User: The target is a blue (type 1) copper domain-containing protein from an unclassified Gemmatimonadota bacterium: MRRIQWIVAAALAALTACGGATSPLGGGGDGGGGGGASPVGHVTVGNIFFRSAHNGSQNPAVDTIAAGESVTWTWNAAGSHTVQSTGVPPEIFRNSVVMAGANDTYTVTFRNPGTYSYDCAIHGSAMTGTIVVQ

The starting minibinder is: QLNNVYDEDDPKYIEFKKLLEEVQKKKGMSALEILLAFKEYNKKHGKSPGGAVKVKRQFLVKVLGISEKLIEEMSVEDVLMMFEILQPLAQQ

Folding the sequences together gives this model.
Amino acid sequence: MRRIQWIVAAALAALTACGGATSPLGGGGDGGGGGGASPVGHVTVGNIFFRSAHNGSQNPAVDTIAAGESVTWTWNAAGSHTVQSTGVPPEIFRNSVVMAGANDTYTVTFRNPGTYSYDCAIHGSAMTGTIVVQ
Amino acid sequence: QLNNVYDEDDPKYIEFKKLLEEVQKKKGMSALEILLAFKEYNKKHGKSPGGAVKVKRQFLVKVLGISEKLIEEMSVEDVLMMFEILQPLAQQ
């Protein structure tokens, strides 16, 4: 009987709640501090990129949410893409279907703390992201 | 997450699930063992951490022994569906 060994690495999730920052209070995270702060947990799916709408991080998009919150990926009609979970159990989630249309969406609710990595099954490591759930 | 995931009631999903269960019996591999074997295959043959569709097709033929003709006839969505079926089976 083959033994299956898997290592669950606890990801450091030190994104402080400065991301609750609206613009004048010192802004959350890199690039996310501008006026009219974008909501947490929104990722743009574009021409061979994932980009956090909240903080502007791209390939990887890096988003931090609280356990029980959701992430929504929104396609901008720049080719066919998927959201494909790339972690190991229990830090996995269901993959999206292939989508290509403007404002197509995929939404996942993350109930358990952890670090959930993903890519596109079509474009691979050219498009990556990470959801840190605290 | 109900929207924009592969539908378990799709007749194609059901047929691919049967195929994968038959492969599991023939190879003596659990769905988790298949996913871990894919991870190792992808480390050697792929360029992306989740595995691109091309590498997934190769794995289904070369490691799982599924007919090359069948895999060549599958769309991108069919191949991705095959791998989505393995995820919940691995959690049983």

Where do they meet?

Reply: Mostly on target loops. The binder's N-terminal loop lies along target Arg94, Val97, Met99, Thr105 and Tyr106. Its third helix and the preceding loop reach target Gln84, Ala121, Gly124 and Ser125, while its fifth helix meets Asn95 and Ala121. All structures and binding outcomes here are computed, not measured.

User: What does mutating binder Tyr6 to Ile do?

Reply: The variant comes out behind the start in the prediction. In the N-terminal loop, Tyr6 hydrogen-bonds through its backbone to target Arg94 and rests against Val97. With Ile, the binder cannot be placed reliably.

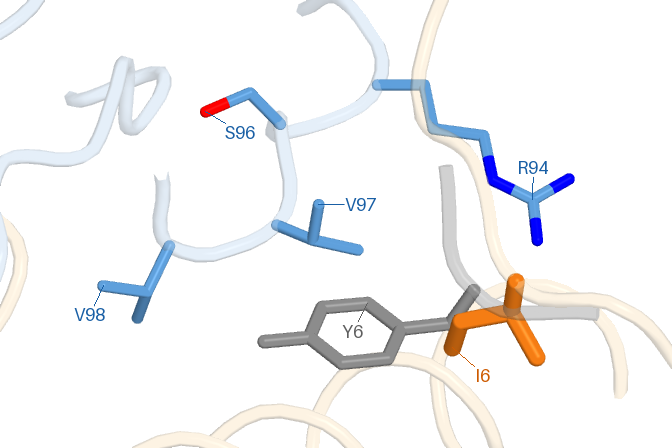
Binder Tyr6 to Ile near target Arg94 and Val97, with the old side chain gray, the new one orange and target residues blue. Dashes in these pictures mark polar contacts in a single prediction; the text goes by what most predictions agree on, which may be fewer bonds.

User: And binder Asn3 to Phe, in the same loop?

Reply: A weaker binder is expected. Asn3 has no lasting target contact, yet Phe leaves the binding position uncertain, so the contacts offer no explanation.

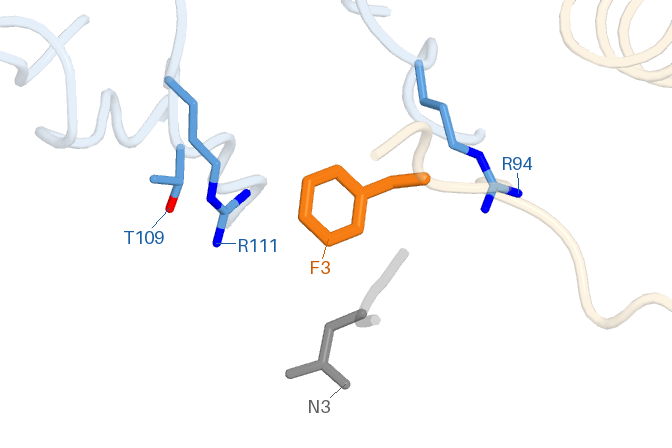
Binder Asn3 to Phe near target Arg94, Thr109 and Arg111.

User: What about binder Asn4 to Ile?

Reply: It falls behind in the prediction. Asn4 pairs backbones with target Val97, touches Met99 and hydrogen-bonds to the Thr105 backbone. Ile gives no dependable placement, perhaps because this loop position suits a small polar side chain.

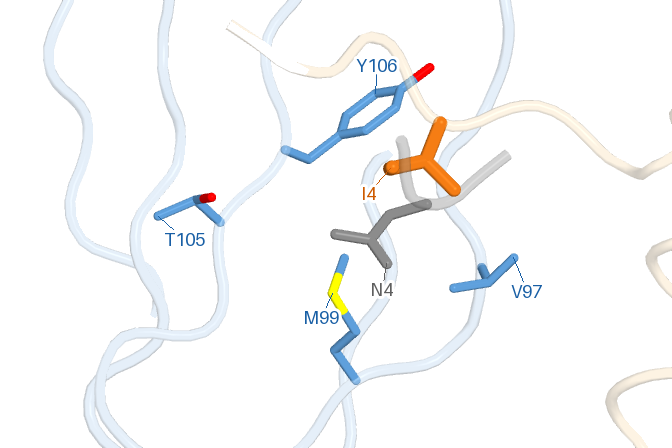
Binder Asn4 to Ile near target Val97, Met99, Thr105 and Tyr106.

User: Binder Ser48 to Ala?

Reply: This is expected to be a much stronger binder, and becomes the best design so far. The loop serine touches target Gly124, whereas Ala has no steady partner. The binder shifts, losing hydrogen bonds from its Gly50 and Gly51 to target Gln84, and from its Val53 to Ala121. In exchange, binder Glu8 forms a salt bridge with target Arg94, Leu2 touches that arginine, and Leu36 meets target Val88. The benefit probably comes from this repositioning.

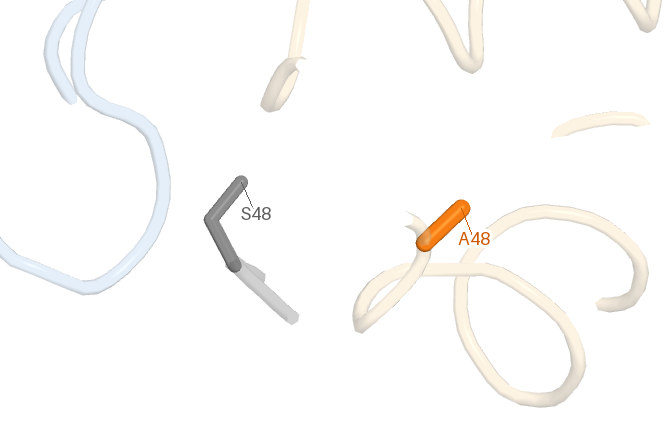
Binder Ser48 to Ala, with no target residue close enough to draw.

User: With Ala48 in place, how does binder Leu32 to Val fare?

Reply: The prediction is about level, so Leu stays. Either side chain reaches from the second helix to target Pro89, suggesting a smaller hydrophobic group suffices. Binder Leu2 loses touch with target Arg94.

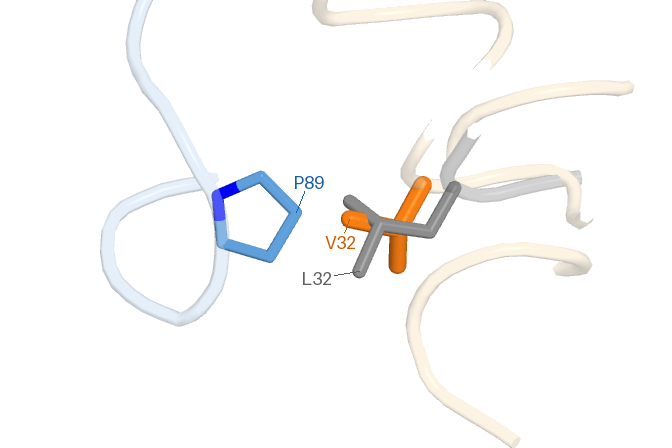
Binder Leu32 to Val near target Pro89.

User: And binder Asn4 to Asp?

Reply: It comes out far behind in the prediction. Asp keeps target Val97 and Met99 and adds Tyr106, but lacks the Thr105 hydrogen bond. The binder shifts: its Glu84 gains hydrogen bonds to target Asn95, while its Leu2 and Lys39 leave target Arg94 and Val88. The cost may lie in that wider rearrangement.

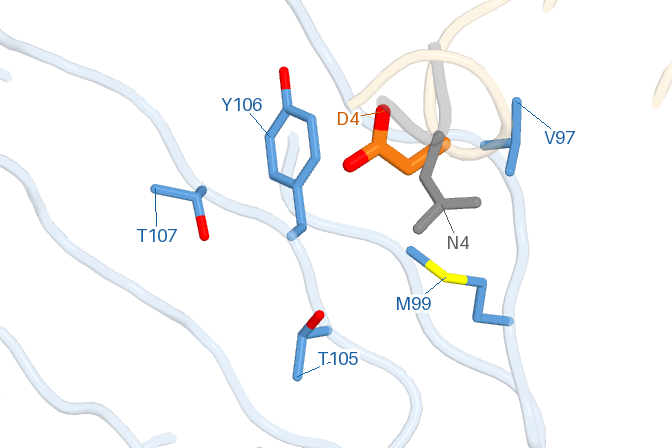
Binder Asn4 to Asp near target Val97, Met99, Thr105 and Tyr106.

User: What happens with binder Glu77 to Arg?

Reply: A much weaker binder is expected. Glu77, in the fifth helix, lies against target Val98. With the longer, oppositely charged Arg, no convincing complex emerges.

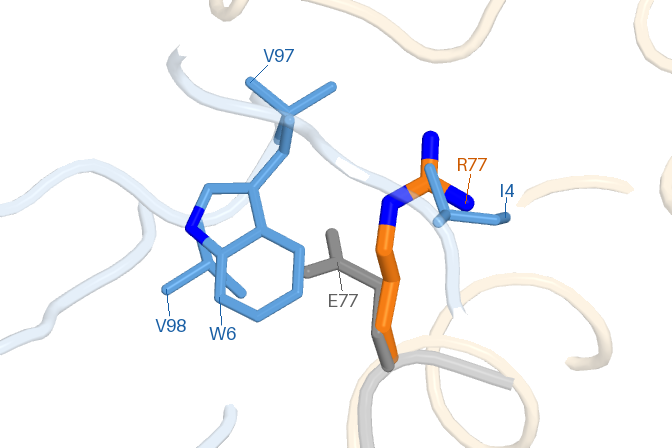
Binder Glu77 to Arg near target Ile4, Trp6, Val97 and Val98.

User: Binder Pro88 to Asn?

Reply: It comes out ahead in the prediction and is now the best design so far. Pro88 only grazes target Arg94, and Asn holds no steady contact, but binder Glu84 gains hydrogen bonds to target Asn95. Proline lacks the backbone NH a helix uses, so replacing it may let the fifth helix settle.

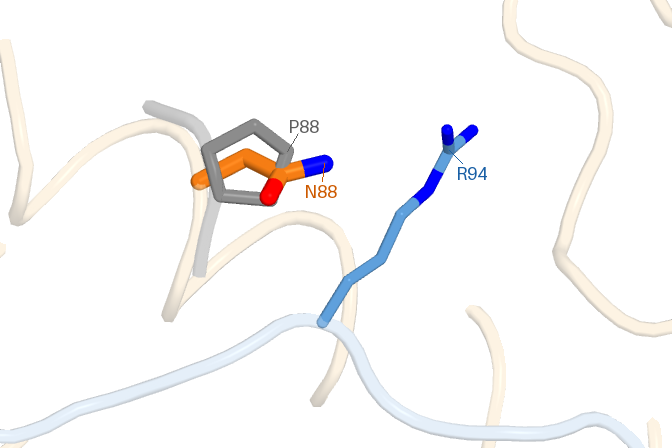
Binder Pro88 to Asn near target Arg94.

User: Keeping Ala48 and Asn88, what about binder Tyr6 to Met?

Reply: The prediction puts it far behind. As with Ile, the tyrosine's contacts with target Arg94 and Val97 give way to an uncertain placement. Hydrophobicity alone seems insufficient, and the flat ring may matter.

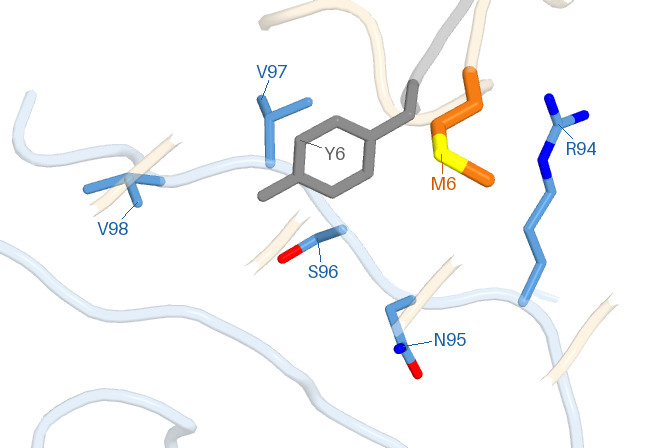
Binder Tyr6 to Met near target Arg94 and Val97.

User: Binder Glu77 to Gln?

Reply: This variant is expected to bind much more weakly. Gln hydrogen-bonds to the backbone of target Val98, where Glu simply leans on that residue. The binder shifts, bringing its Ala48 to target Gly124 and its Lys56 to Gln84. Since Gln and Glu are similar in size, the charge may matter.

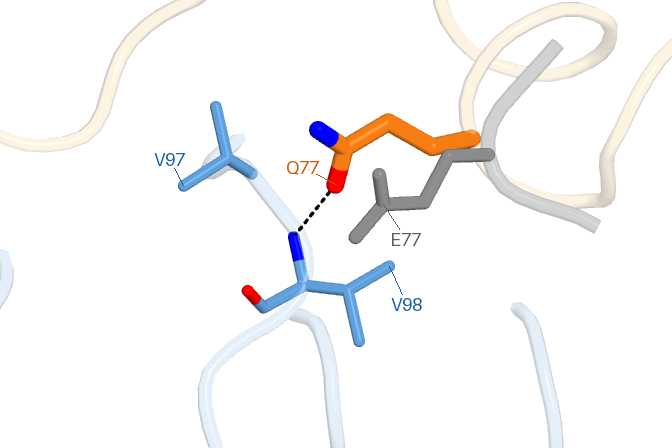
Binder Glu77 to Gln near target Val97 and Val98.

User: And binder Lys56 to Arg?

Reply: It trails by a wide margin in the prediction. From the third helix, Lys56 hydrogen-bonds to the backbone of target Ala121. Arg keeps the charge but yields no trustworthy placement, so its broader tip may fit poorly.

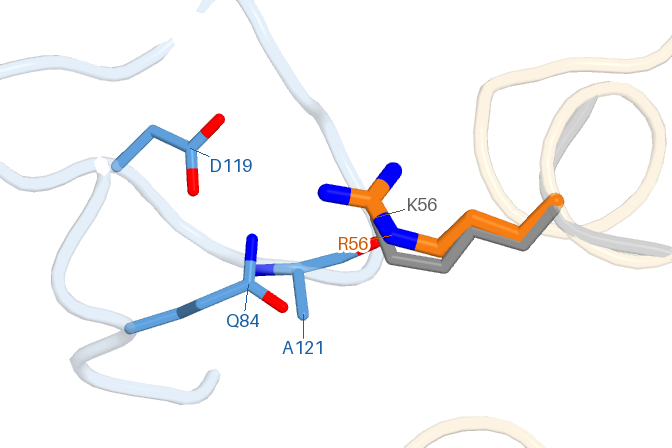
Binder Lys56 to Arg near target Gln84, Asp119 and Ala121.

User: Binder Phe83 to Leu?

Reply: Predicted binding is essentially unchanged, and Phe stays. The ring, in the fifth helix, only brushes target Gln84, so Leu probably gives up little by losing that contact.

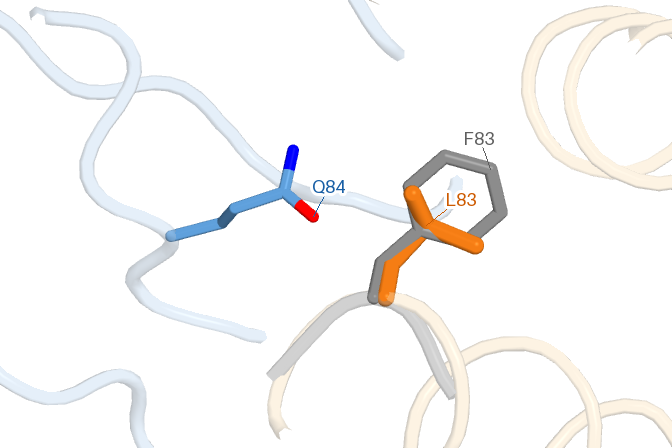
Binder Phe83 to Leu near target Gln84.

User: What does binder Gly46 to Tyr do?

Reply: A stronger binder is expected, making this the best design so far. The loop glycine has no steady contact. Tyr lies against target Gly124 and Ser125 and hydrogen-bonds to the backbones of His123 and Ala126, while binder Pro49 and Ala52 also come to rest on His123. A ring tipped with a hydroxyl plausibly suits these small residues, which leave their backbone accessible.

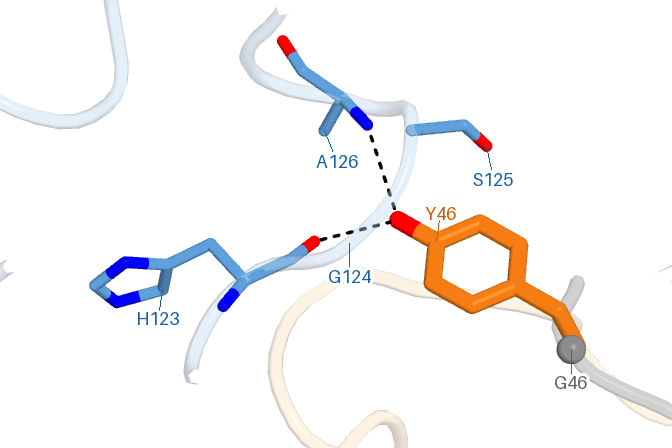
Binder Gly46 to Tyr near target His123, Gly124, Ser125 and Ala126.

User: With Tyr46 added, how about binder Asp78 to Glu?

Reply: The two are about even in the prediction, so Asp remains. Neither engages the target from this spot on the fifth helix, though the binder shifts and its Tyr46 leaves target Ser125.

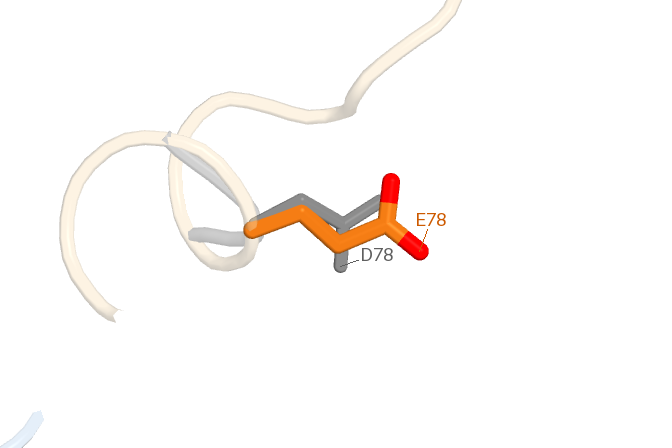
Binder Asp78 to Glu, with no target residue close enough to draw.

User: Binder Lys39 to Glu?

Reply: It lands far behind in the prediction. Lys39, in the second helix, hydrogen-bonds to the backbone of target Thr86 and lies along Val88. Glu cannot donate a hydrogen bond to a backbone carbonyl, which may be why its complex is poorly defined.

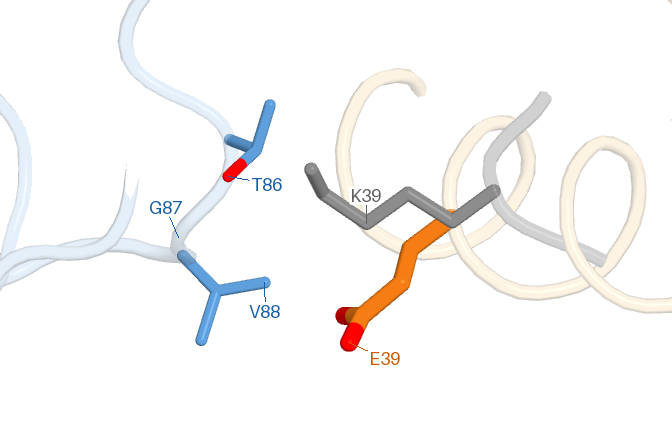
Binder Lys39 to Glu near target Thr86, Gly87 and Val88.

User: And binder Glu8 to Gln?

Reply: Expect a much weaker binder. Neutral Gln loses the salt bridge to target Arg94, and the binder shifts. Its Asn3 takes up contacts with target Phe93, Arg94 and Asn95, while its Asn4 lets go of Val97, Met99 and Thr105. The charge pair appears to hold the N-terminal loop in register.

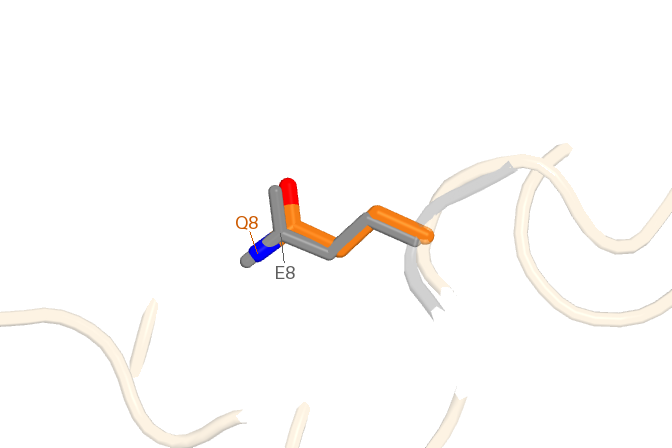
Binder Glu8 to Gln, with no target residue close enough to draw.

User: What about binder Glu77 to Asp?

Reply: The prediction leaves it far behind. Asp keeps the charge but is shorter, and the contact with target Val98 gives way to an unreliable placement. Together with Arg and Gln, this suggests both length and charge count, although the contacts don't show why charge should.

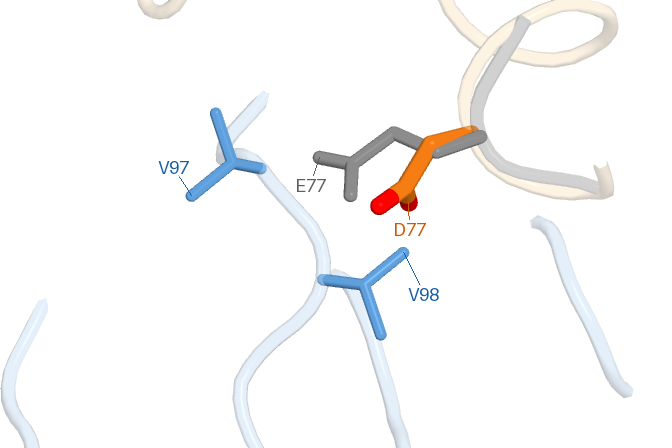
Binder Glu77 to Asp near target Val97 and Val98.

User: Binder Glu84 to Leu?

Reply: Much weaker binding is predicted. From the fifth helix, Glu84 forms a salt bridge with target Arg94 and hydrogen-bonds to the side chain and backbone of Asn95. Leu still touches Asn95 but cannot make those polar bonds, the likely cost. The binder shifts, its Lys39 leaves target Val88, and its Gln87 swaps the backbone of target Phe93 for that of Ser85.

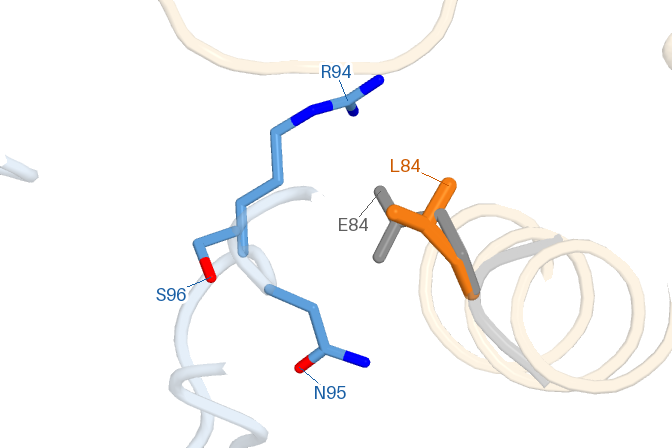
Binder Glu84 to Leu near target Arg94, Asn95 and Ser96.

User: And binder Asn4 to Asp, now with Asn88 and Tyr46 present?

Reply: Here it roughly ties in the prediction, and Asn stays. Asp keeps the backbone pairing with target Val97 and touches Tyr106, giving up Met99 and Thr105. The earlier rearrangement does not recur, perhaps because the binder is now better anchored elsewhere.

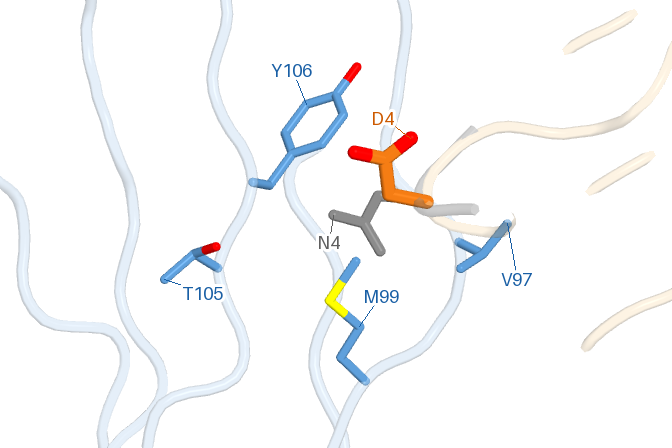
Binder Asn4 to Asp near target Val97, Met99, Thr105 and Tyr106.

User: Which design is best overall?

Reply: The one combining Ser48 to Ala, Pro88 to Asn and Gly46 to Tyr. Its interface is modelled with confidence, and it is expected to be a much stronger binder than the start: QLNNVYDEDDPKYIEFKKLLEEVQKKKGMSALEILLAFKEYNKKHYKAPGGAVKVKRQFLVKVLGISEKLIEEMSVEDVLMMFEILQNLAQQ

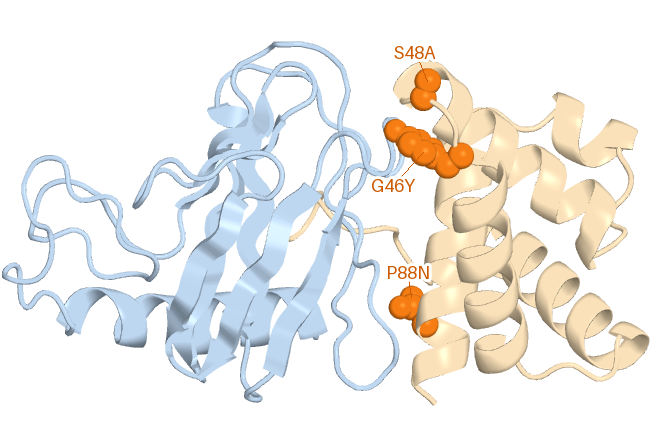
The final complex, with the target pale blue, the binder pale orange and side chains that differ from the start as orange spheres.

User: What does this target want from a binder?

Reply: The predictions favor acidic partners for target Arg94, supplied by binder Glu8 and Glu84, with the latter also hydrogen-bonding to Asn95. Along target Val97 and Val98, they favor a small polar residue at binder position 4, Tyr at 6 and Glu at 77. The target's accessible backbone suits hydrogen-bond donors: binder Lys39 at Thr86, Lys56 at Ala121, and Tyr46 at the loop from His123 to Ala126. Away from steady contact, Ala is preferred to Ser at binder position 48, and Asn to Pro at 88, while 32, 78 and 83 tolerate conservative swaps.

They argue against neutralizing binder Glu8 or Glu84, reversing the charge at 39 or 77, placing Phe at 3 or Ile at 4, and trading Tyr6 for Ile or Met. Even close substitutes, such as Arg for Lys56 or Asp or Gln for Glu77, are predicted to weaken binding sharply.